Designing a nanobody against Faecalibacterium Cas6

The binder covers a surface of helices, strands and loops on the CRISPR-associated endoribonuclease Cas6 from Faecalibacterium, where aromatic and aliphatic side chains lie among charged ones.

Target sequence: MIQQLQLVLAPPTGVRVPQAWAYRLYGWLMAQLPADVGDALHLQGEHPIAHFLHFSPEKQALIWTVNLLDETVRQSVSPLLTSVKEIPLHESPLPVTEVRVSPAVSAVELIRFGRSYGESRAKLVFLSPCAFKQSGRYAIFPQETLLLQSLTAHWNAAFPEYALTDDDALLALQQGLHIVDYNLRTTRYPLKETRIPSFQGSVTVEAHLAPPLLELWNALLSFAPYGGVGIKTTLGMGGAVCSIGRTGAP

Starting nanobody: QVQLVETGGGLVQPGGSLRLSCTASGYTLSGSHANWVRQAPGKGLEWLSGINGSGSKTYYVDSVKGRFTISRDNAKNTLYLQMNSLQPDDTAVYFCARADGDDTYPFAFGYWGQGTQVTVSS

In silico complex, binder last:
Amino acid sequence: MIQQLQLVLAPPTGVRVPQAWAYRLYGWLMAQLPADVGDALHLQGEHPIAHFLHFSPEKQALIWTVNLLDETVRQSVSPLLTSVKEIPLHESPLPVTEVRVSPAVSAVELIRFGRSYGESRAKLVFLSPCAFKQSGRYAIFPQETLLLQSLTAHWNAAFPEYALTDDDALLALQQGLHIVDYNLRTTRYPLKETRIPSFQGSVTVEAHLAPPLLELWNALLSFAPYGGVGIKTTLGMGGAVCSIGRTGAP
Amino acid sequence: QVQLVETGGGLVQPGGSLRLSCTASGYTLSGSHANWVRQAPGKGLEWLSGINGSGSKTYYVDSVKGRFTISRDNAKNTLYLQMNSLQPDDTAVYFCARADGDDTYPFAFGYWGQGTQVTVSS
Repeated sequence: MIQQLQLVLAPPTGVRVPQAWAYRLYGWLMAQLPADVGDALHLQGEHPIAHFLHFSPEKQALIWTVNLLDETVRQSVSPLLTSVKEIPLHESPLPVTEVRVSPAVSAVELIRFGRSYGESRAKLVFLSPCAFKQSGRYAIFPQETLLLQSLTAHWNAAFPEYALTDDDALLALQQGLHIVDYNLRTTRYPLKETRIPSFQGSVTVEAHLAPPLLELWNALLSFAPYGGVGIKTTLGMGGAVCSIGRTGAP
Repeated sequence: QVQLVETGGGLVQPGGSLRLSCTASGYTLSGSHANWVRQAPGKGLEWLSGINGSGSKTYYVDSVKGRFTISRDNAKNTLYLQMNSLQPDDTAVYFCARADGDDTYPFAFGYWGQGTQVTVSS
């Protein structure tokens, strides 16, 4: 089971909170866990948490989104974050004015959703800086292959019992996905002593796929807000949301 | 503030019918996907049905297709779920939900109601 939490942060007047402060929030979170839990998560290495900061125009607030991608992390982190009232960072304390706890979801539930939402057009919006790494270099254009590989890798890490490993199916997926529209800008994600070249904005993907593969692609898209896209999702990069199909405004 | 309020739940015998309503206040449902989801006792969340902003496209999980009908009345800012041929496995709390902005899946950055209980028992 995976779960999303949203913490509404209220920085003091005049304090600017860059999106890269997600790394500091993660450091604080790790320090709040019991030492044996924190050490176990560090030794596991890969990414039971994906998180990012973004500004919500609708709420007029800074939102910290925290995705808990396994059961151990859900049980240890969810209660801690649900009760937090303030996060004491070095530069400034960050009051928490609201905690939203989404219901936990399973791979089976995301697959059922994808099966039921058989739309061939989807828009991905990158709410935090996103990048890929290819042959030791940062890739800052969201190519169809890179999107699919990243979503698949994150899915397989979150749901090993439902891992997508059939090379023929993955090749057919790759061949059927086409970016048909984009609105992208370059940015940089400061991390320690480096600034990671990245992008933000949106891409629109059309899927020219037979129904079983289209259903699988839509399941991966429904997972994207949890697993994120690209590198360093544990450090605040690659936060994404997805709309599948058209809204059909009246 | 934005609120979604579900009504129309209750106790019904197997084979019976219920119509759920969801009314939004402080917020306009038109122009966005809206959804019905449920949670049975001790179970995870189950997405059941969605509808686009105009009501021209509807989506169902296989287990309710043919039994449940989602609809919307944008003039009344209201979403409906007609549930027919109810079975004990349909016993759950039912929620209406929408994602924030253009998101389709309702549990990322979304709004939800408090739920209405549906109990199917002989």

All structures and outcomes here are computed predictions of the interface, not laboratory measurements. Numbering runs sequentially along each chain, with no antibody scheme. Residues belong to the binder unless marked as the target's, and CDR1 to CDR3 are its binding loops. The working design, the best so far, is initially the starting nanobody.

1. Q: Would ordering Ser54 to Gln with Lys57 to His give me a better binder than I have now? A: No, a worse one is predicted. In CDR2, Ser54 makes a backbone hydrogen bond with target Gly248, and Lys57 forms a salt bridge with target Glu119. Both replacements merely graze target Ala249. Histidine, usually neutral, is a poor substitute for lysine's charge, though either mutation could be responsible.

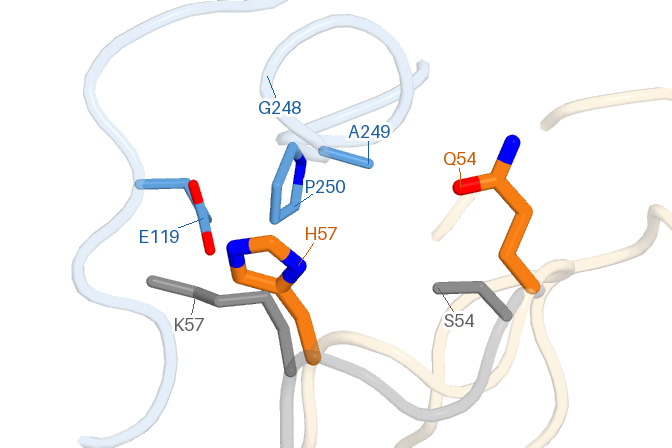
Ser54 to Gln and Lys57 to His near target Glu119, Gly248 and Ala249, with old side chains gray, new ones orange and target residues blue. Each close-up shows one of several predicted models, with close polar atoms joined by dashes; some don't hold up in repeat predictions, and the text doesn't count them.

2. Q: Give me a call on Asn52 to Trp with Gly53 to Thr: keep, cut, or indifferent? A: Cut; predicted binding worsens. Trp52 rests against target Ala249, where asparagine only brushes the loop. However, positions 53 and 54 lose their backbone hydrogen bonds to target Thr247 and Gly248. The added bulk may keep CDR2 from lying close to this loop.

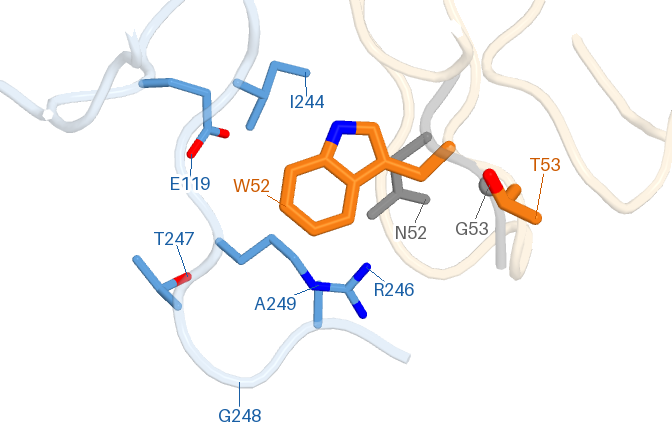
Asn52 to Trp and Gly53 to Thr beside target Arg246 through Ala249.

3. Q: True or false: compared with the working design, His33 to Tyr changes binding very little. A: False; modelled binding deteriorates. His33 in CDR1 hydrogen-bonds to target Tyr117 and the backbone of target Arg246. Tyrosine trades both bonds for contact with target Ile244, and framework Glu46 loses its salt bridge to target Arg112. The longer side chain probably cannot reproduce histidine's bonding geometry.

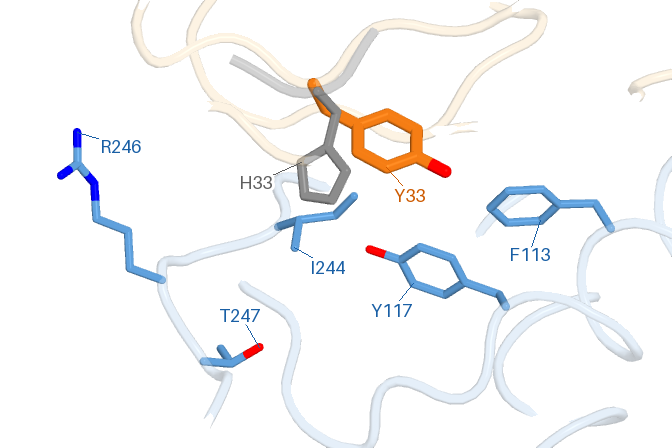
His33 to Tyr near target Tyr117, Ile244 and Arg246.

4. Q: Any binding penalty or bonus from Ser54 to Gln, Tyr59 to Leu and Phe107 to Gln? A: A large predicted penalty. In the working design, Tyr59 in CDR2 lies against target Tyr117 and Glu119, Phe107 in CDR3 against target Pro103 and Val105, and Ser54 against target Gly248. Removing two aromatic rings plausibly costs packing, but the variant cannot be placed reliably, so its contacts offer no explanation.

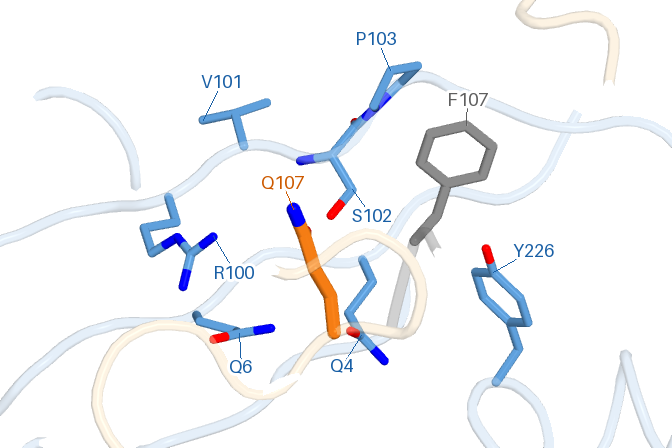
Phe107 to Gln, with the variant laid onto the earlier design's pose, near target Ser102, Pro103 and Tyr226.

5. Q: What do Asp103 to Tyr and Gly110 to Ala do to the strength of the complex? A: They are predicted to strengthen it, and both enter the working design. In CDR3, Tyr103 sits against target Val241 as aspartate does, while Ala110 gives up a backbone hydrogen bond to target Arg100. Three hydrogen bonds elsewhere also disappear, so the contacts do not explain the gain. Removing a charge beside the nonpolar valine may help.

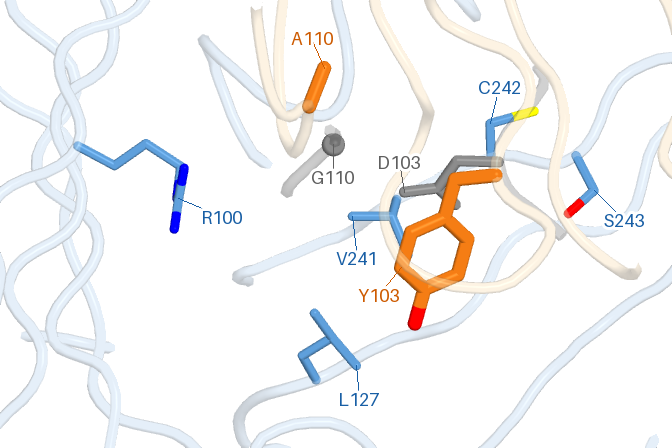
Asp103 to Tyr and Gly110 to Ala with target Val241 and Arg100.

6. Q: Would ordering Ser54 to Asp, Asp100 to Glu and Ala108 to Thr give me a better binder? A: Yes, a better one is predicted, and all three carry forward. Position 54 has no lasting target contact before or after. In CDR3, Glu100 remains near the like charge of target Glu58, but gains a salt bridge to target Arg100 and a hydrogen bond to target Ser56. Thr108 keeps alanine's contact with target Tyr226 and adds target Gln4 and Pro225. Extra reach may help at both sites, though neither is tested alone.

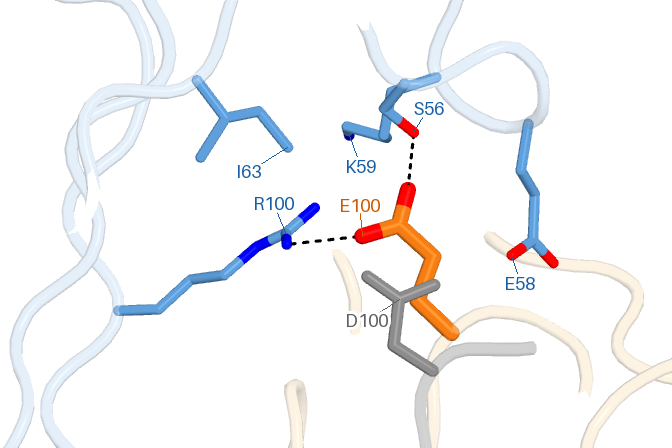
Asp100 to Glu among target Ser56, Glu58 and Arg100.

7. Q: Keep, cut, or indifferent on Asp102 to Tyr, Tyr103 to His and Tyr111 to Leu? A: Cut; computed binding worsens greatly. Within CDR3, Tyr102 reaches target Val125, where aspartate makes only glancing contacts, and His103 adds a hydrogen bond to the backbone of target Cys242. Leu111, which has no hydroxyl, loses tyrosine's hydrogen bond and packing with target Arg100. The binder also shifts, and no single mutation can be blamed.

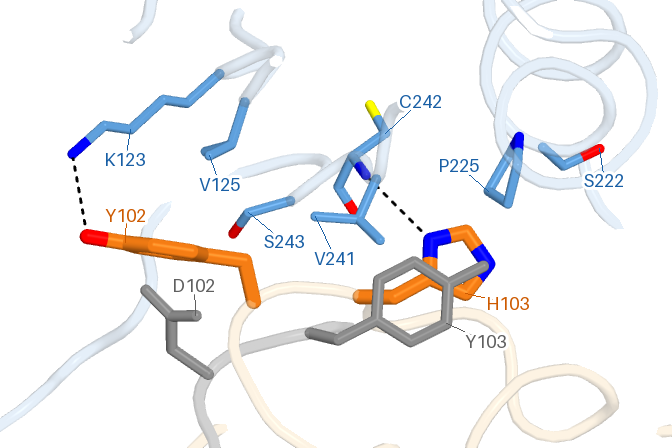
Tyr103 to His and Asp102 to Tyr near target Val125, Val241 and Cys242.

8. Q: True or false: Tyr103 to Asn changes binding very little. A: False; predicted binding improves, and Asn103 joins the working design. Both side chains touch target Val241, so the visible gains lie with the neighbours. Asp102 now meets target Val125, and Tyr105 pairs backbone to backbone with target Cys242, although Tyr27 and Gly101 let go of target Glu58. A smaller neutral residue may let CDR3 settle along the target strand.

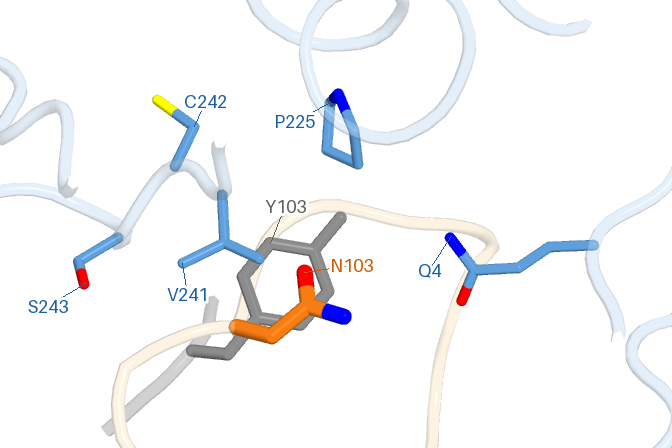
Tyr103 to Asn beside target Val241, Cys242 and Ser243.

9. Q: Any penalty or bonus from Phe107 to Leu? A: A large penalty in predicted binding. In the working design, this CDR3 ring now spans target Val105, Glu109 and Leu110. Leucine retains only the valine contact, while gaining a backbone hydrogen bond to target Tyr226. It is still hydrophobic, but seems too small to reach the target helix.

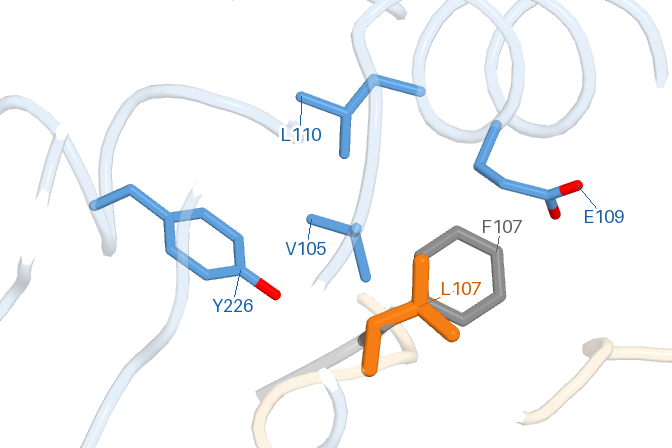
Phe107 to Leu among target Val105, Glu109, Leu110 and Tyr226.

10. Q: What does Thr108 to His do to the strength of the complex? A: It is predicted to weaken it sharply. Histidine still touches target Gln4 and Pro225 but loses target Tyr226. The binder moves, and the backbone bond between Tyr105 and target Cys242 breaks. The ring is probably too bulky for the space threonine fills.

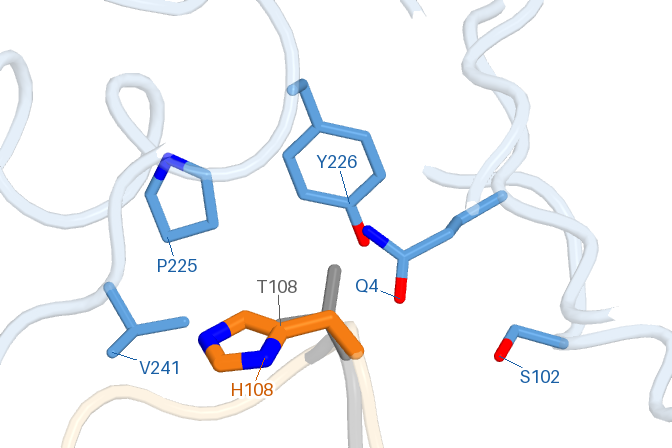
Thr108 to His near target Gln4, Pro225 and Tyr226.

11. Q: Would ordering Asn103 to Asp with Thr104 to Trp give me a better binder? A: No, a far worse one is expected. Asp103 stays against target Val241 but puts a charge back beside it. Trp104 keeps the backbone pairing with target Cys242 and leans on target Tyr117 and Ile244, yet loses threonine's hydrogen bond to that isoleucine's backbone. The binder repositions and Glu100 loses its salt bridge. Charge, bulk or both may be the cause.

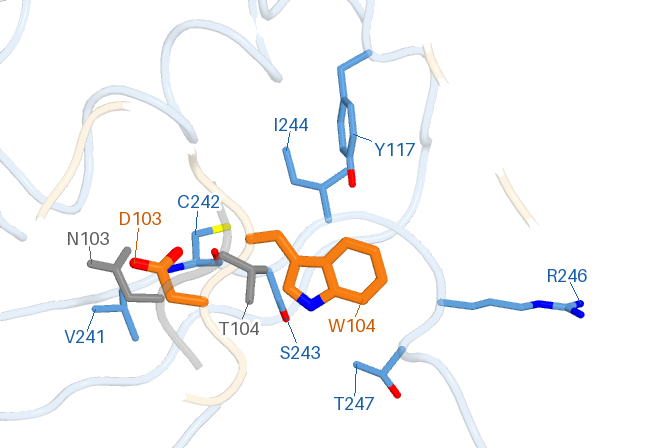
Thr104 to Trp and Asn103 to Asp near target Tyr117, Val241, Cys242 and Ile244.

12. Q: Give me a call on Asp102 to Trp, Phe107 to Leu and Thr108 to Lys: keep, cut, or indifferent? A: Cut; predicted binding falls steeply. No dependable arrangement of the complex emerges, so the new contacts are unknown. Leu107 is already costly alone. The larger residues may also disturb Asp102's backbone bonds to target Ser243 and Thr108's fit against target Pro225 and Tyr226.

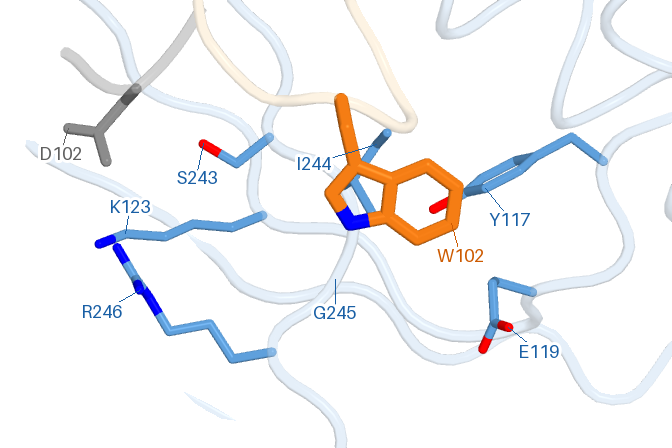
Asp102 to Trp, with the variant laid onto the earlier design's pose, near target Lys123, Ser243 and Ile244.

13. Q: True or false: Phe107 to Ile changes binding very little. A: False; modelled binding deteriorates greatly. Isoleucine touches target Val105 and Tyr226 but, like leucine, misses target Glu109 and Leu110. The binder shifts, and Tyr105 loses its backbone pairing. Together, the two aliphatic substitutions suggest that this site needs the breadth of the ring as well as its hydrophobicity.

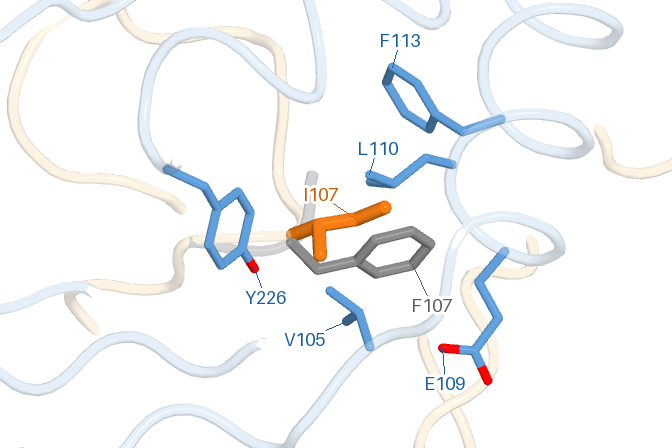
Phe107 to Ile among target Val105, Glu109, Leu110 and Tyr226.

14. Q: Any binding penalty or bonus from Tyr105 to Asn? A: A predicted penalty. Tyr105 in CDR3 nestles among target Phe113, Tyr117, Leu221, Ser222 and Cys242 through Ile244, and hydrogen-bonds to target Asn218. Asparagine offers only a hydrogen bond to the backbone of target Ser222, and the binder moves. A short polar side chain apparently leaves this largely hydrophobic pocket underfilled.

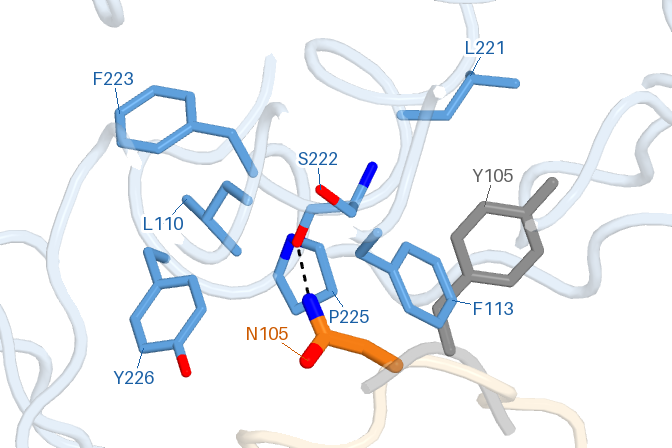
Tyr105 to Asn near target Phe113, Leu221 and Ser222.

The best design is the one from step 8, whose interface is confidently modelled and whose predicted binding is far better than the start's. Its net mutations are Ser54 to Asp, Asp100 to Glu, Asp103 to Asn, Ala108 to Thr and Gly110 to Ala.

Final sequence: QVQLVETGGGLVQPGGSLRLSCTASGYTLSGSHANWVRQAPGKGLEWLSGINGDGSKTYYVDSVKGRFTISRDNAKNTLYLQMNSLQPDDTAVYFCARAEGDNTYPFTFAYWGQGTQVTVSS

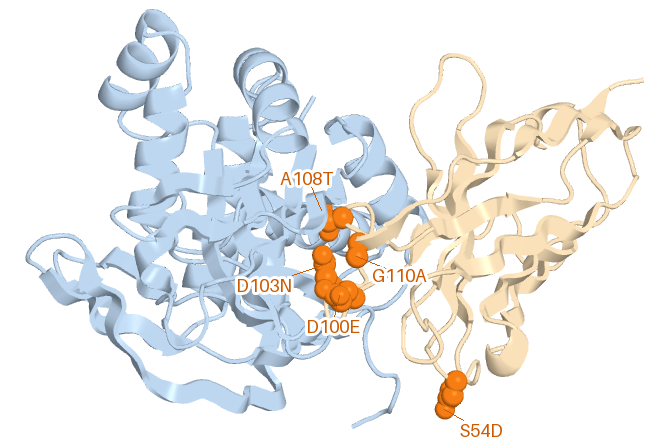
The whole final complex, with the target pale blue, the binder pale orange and side chains that differ from the start as orange spheres.

The predictions favor an interface carried mainly by CDR3, with its backbone paired to target Cys242 and Ser243. Single mutations give the clearest preferences: tyrosine at 105 to fill the pocket, phenylalanine at 107 to reach the helix, compact threonine at 108, and small, neutral asparagine at 103. Combined mutations lend weaker support to Thr104, and to Glu100 and Tyr111 as partners for target Arg100. Outside CDR3, framework Leu45 and Trp112 cover target Pro103, Glu46 pairs with target Arg112, and Trp47 lies against target Phe113 and Tyr117, though none is tested by mutation.

The predictions disfavor replacing the rings at 105 and 107 with smaller side chains, putting histidine at 108 or tyrosine at 33, and, less certainly, adding bulk at 52, 53 or 104. They favor side chains that fit while preserving the backbone pairing of CDR3 with the target.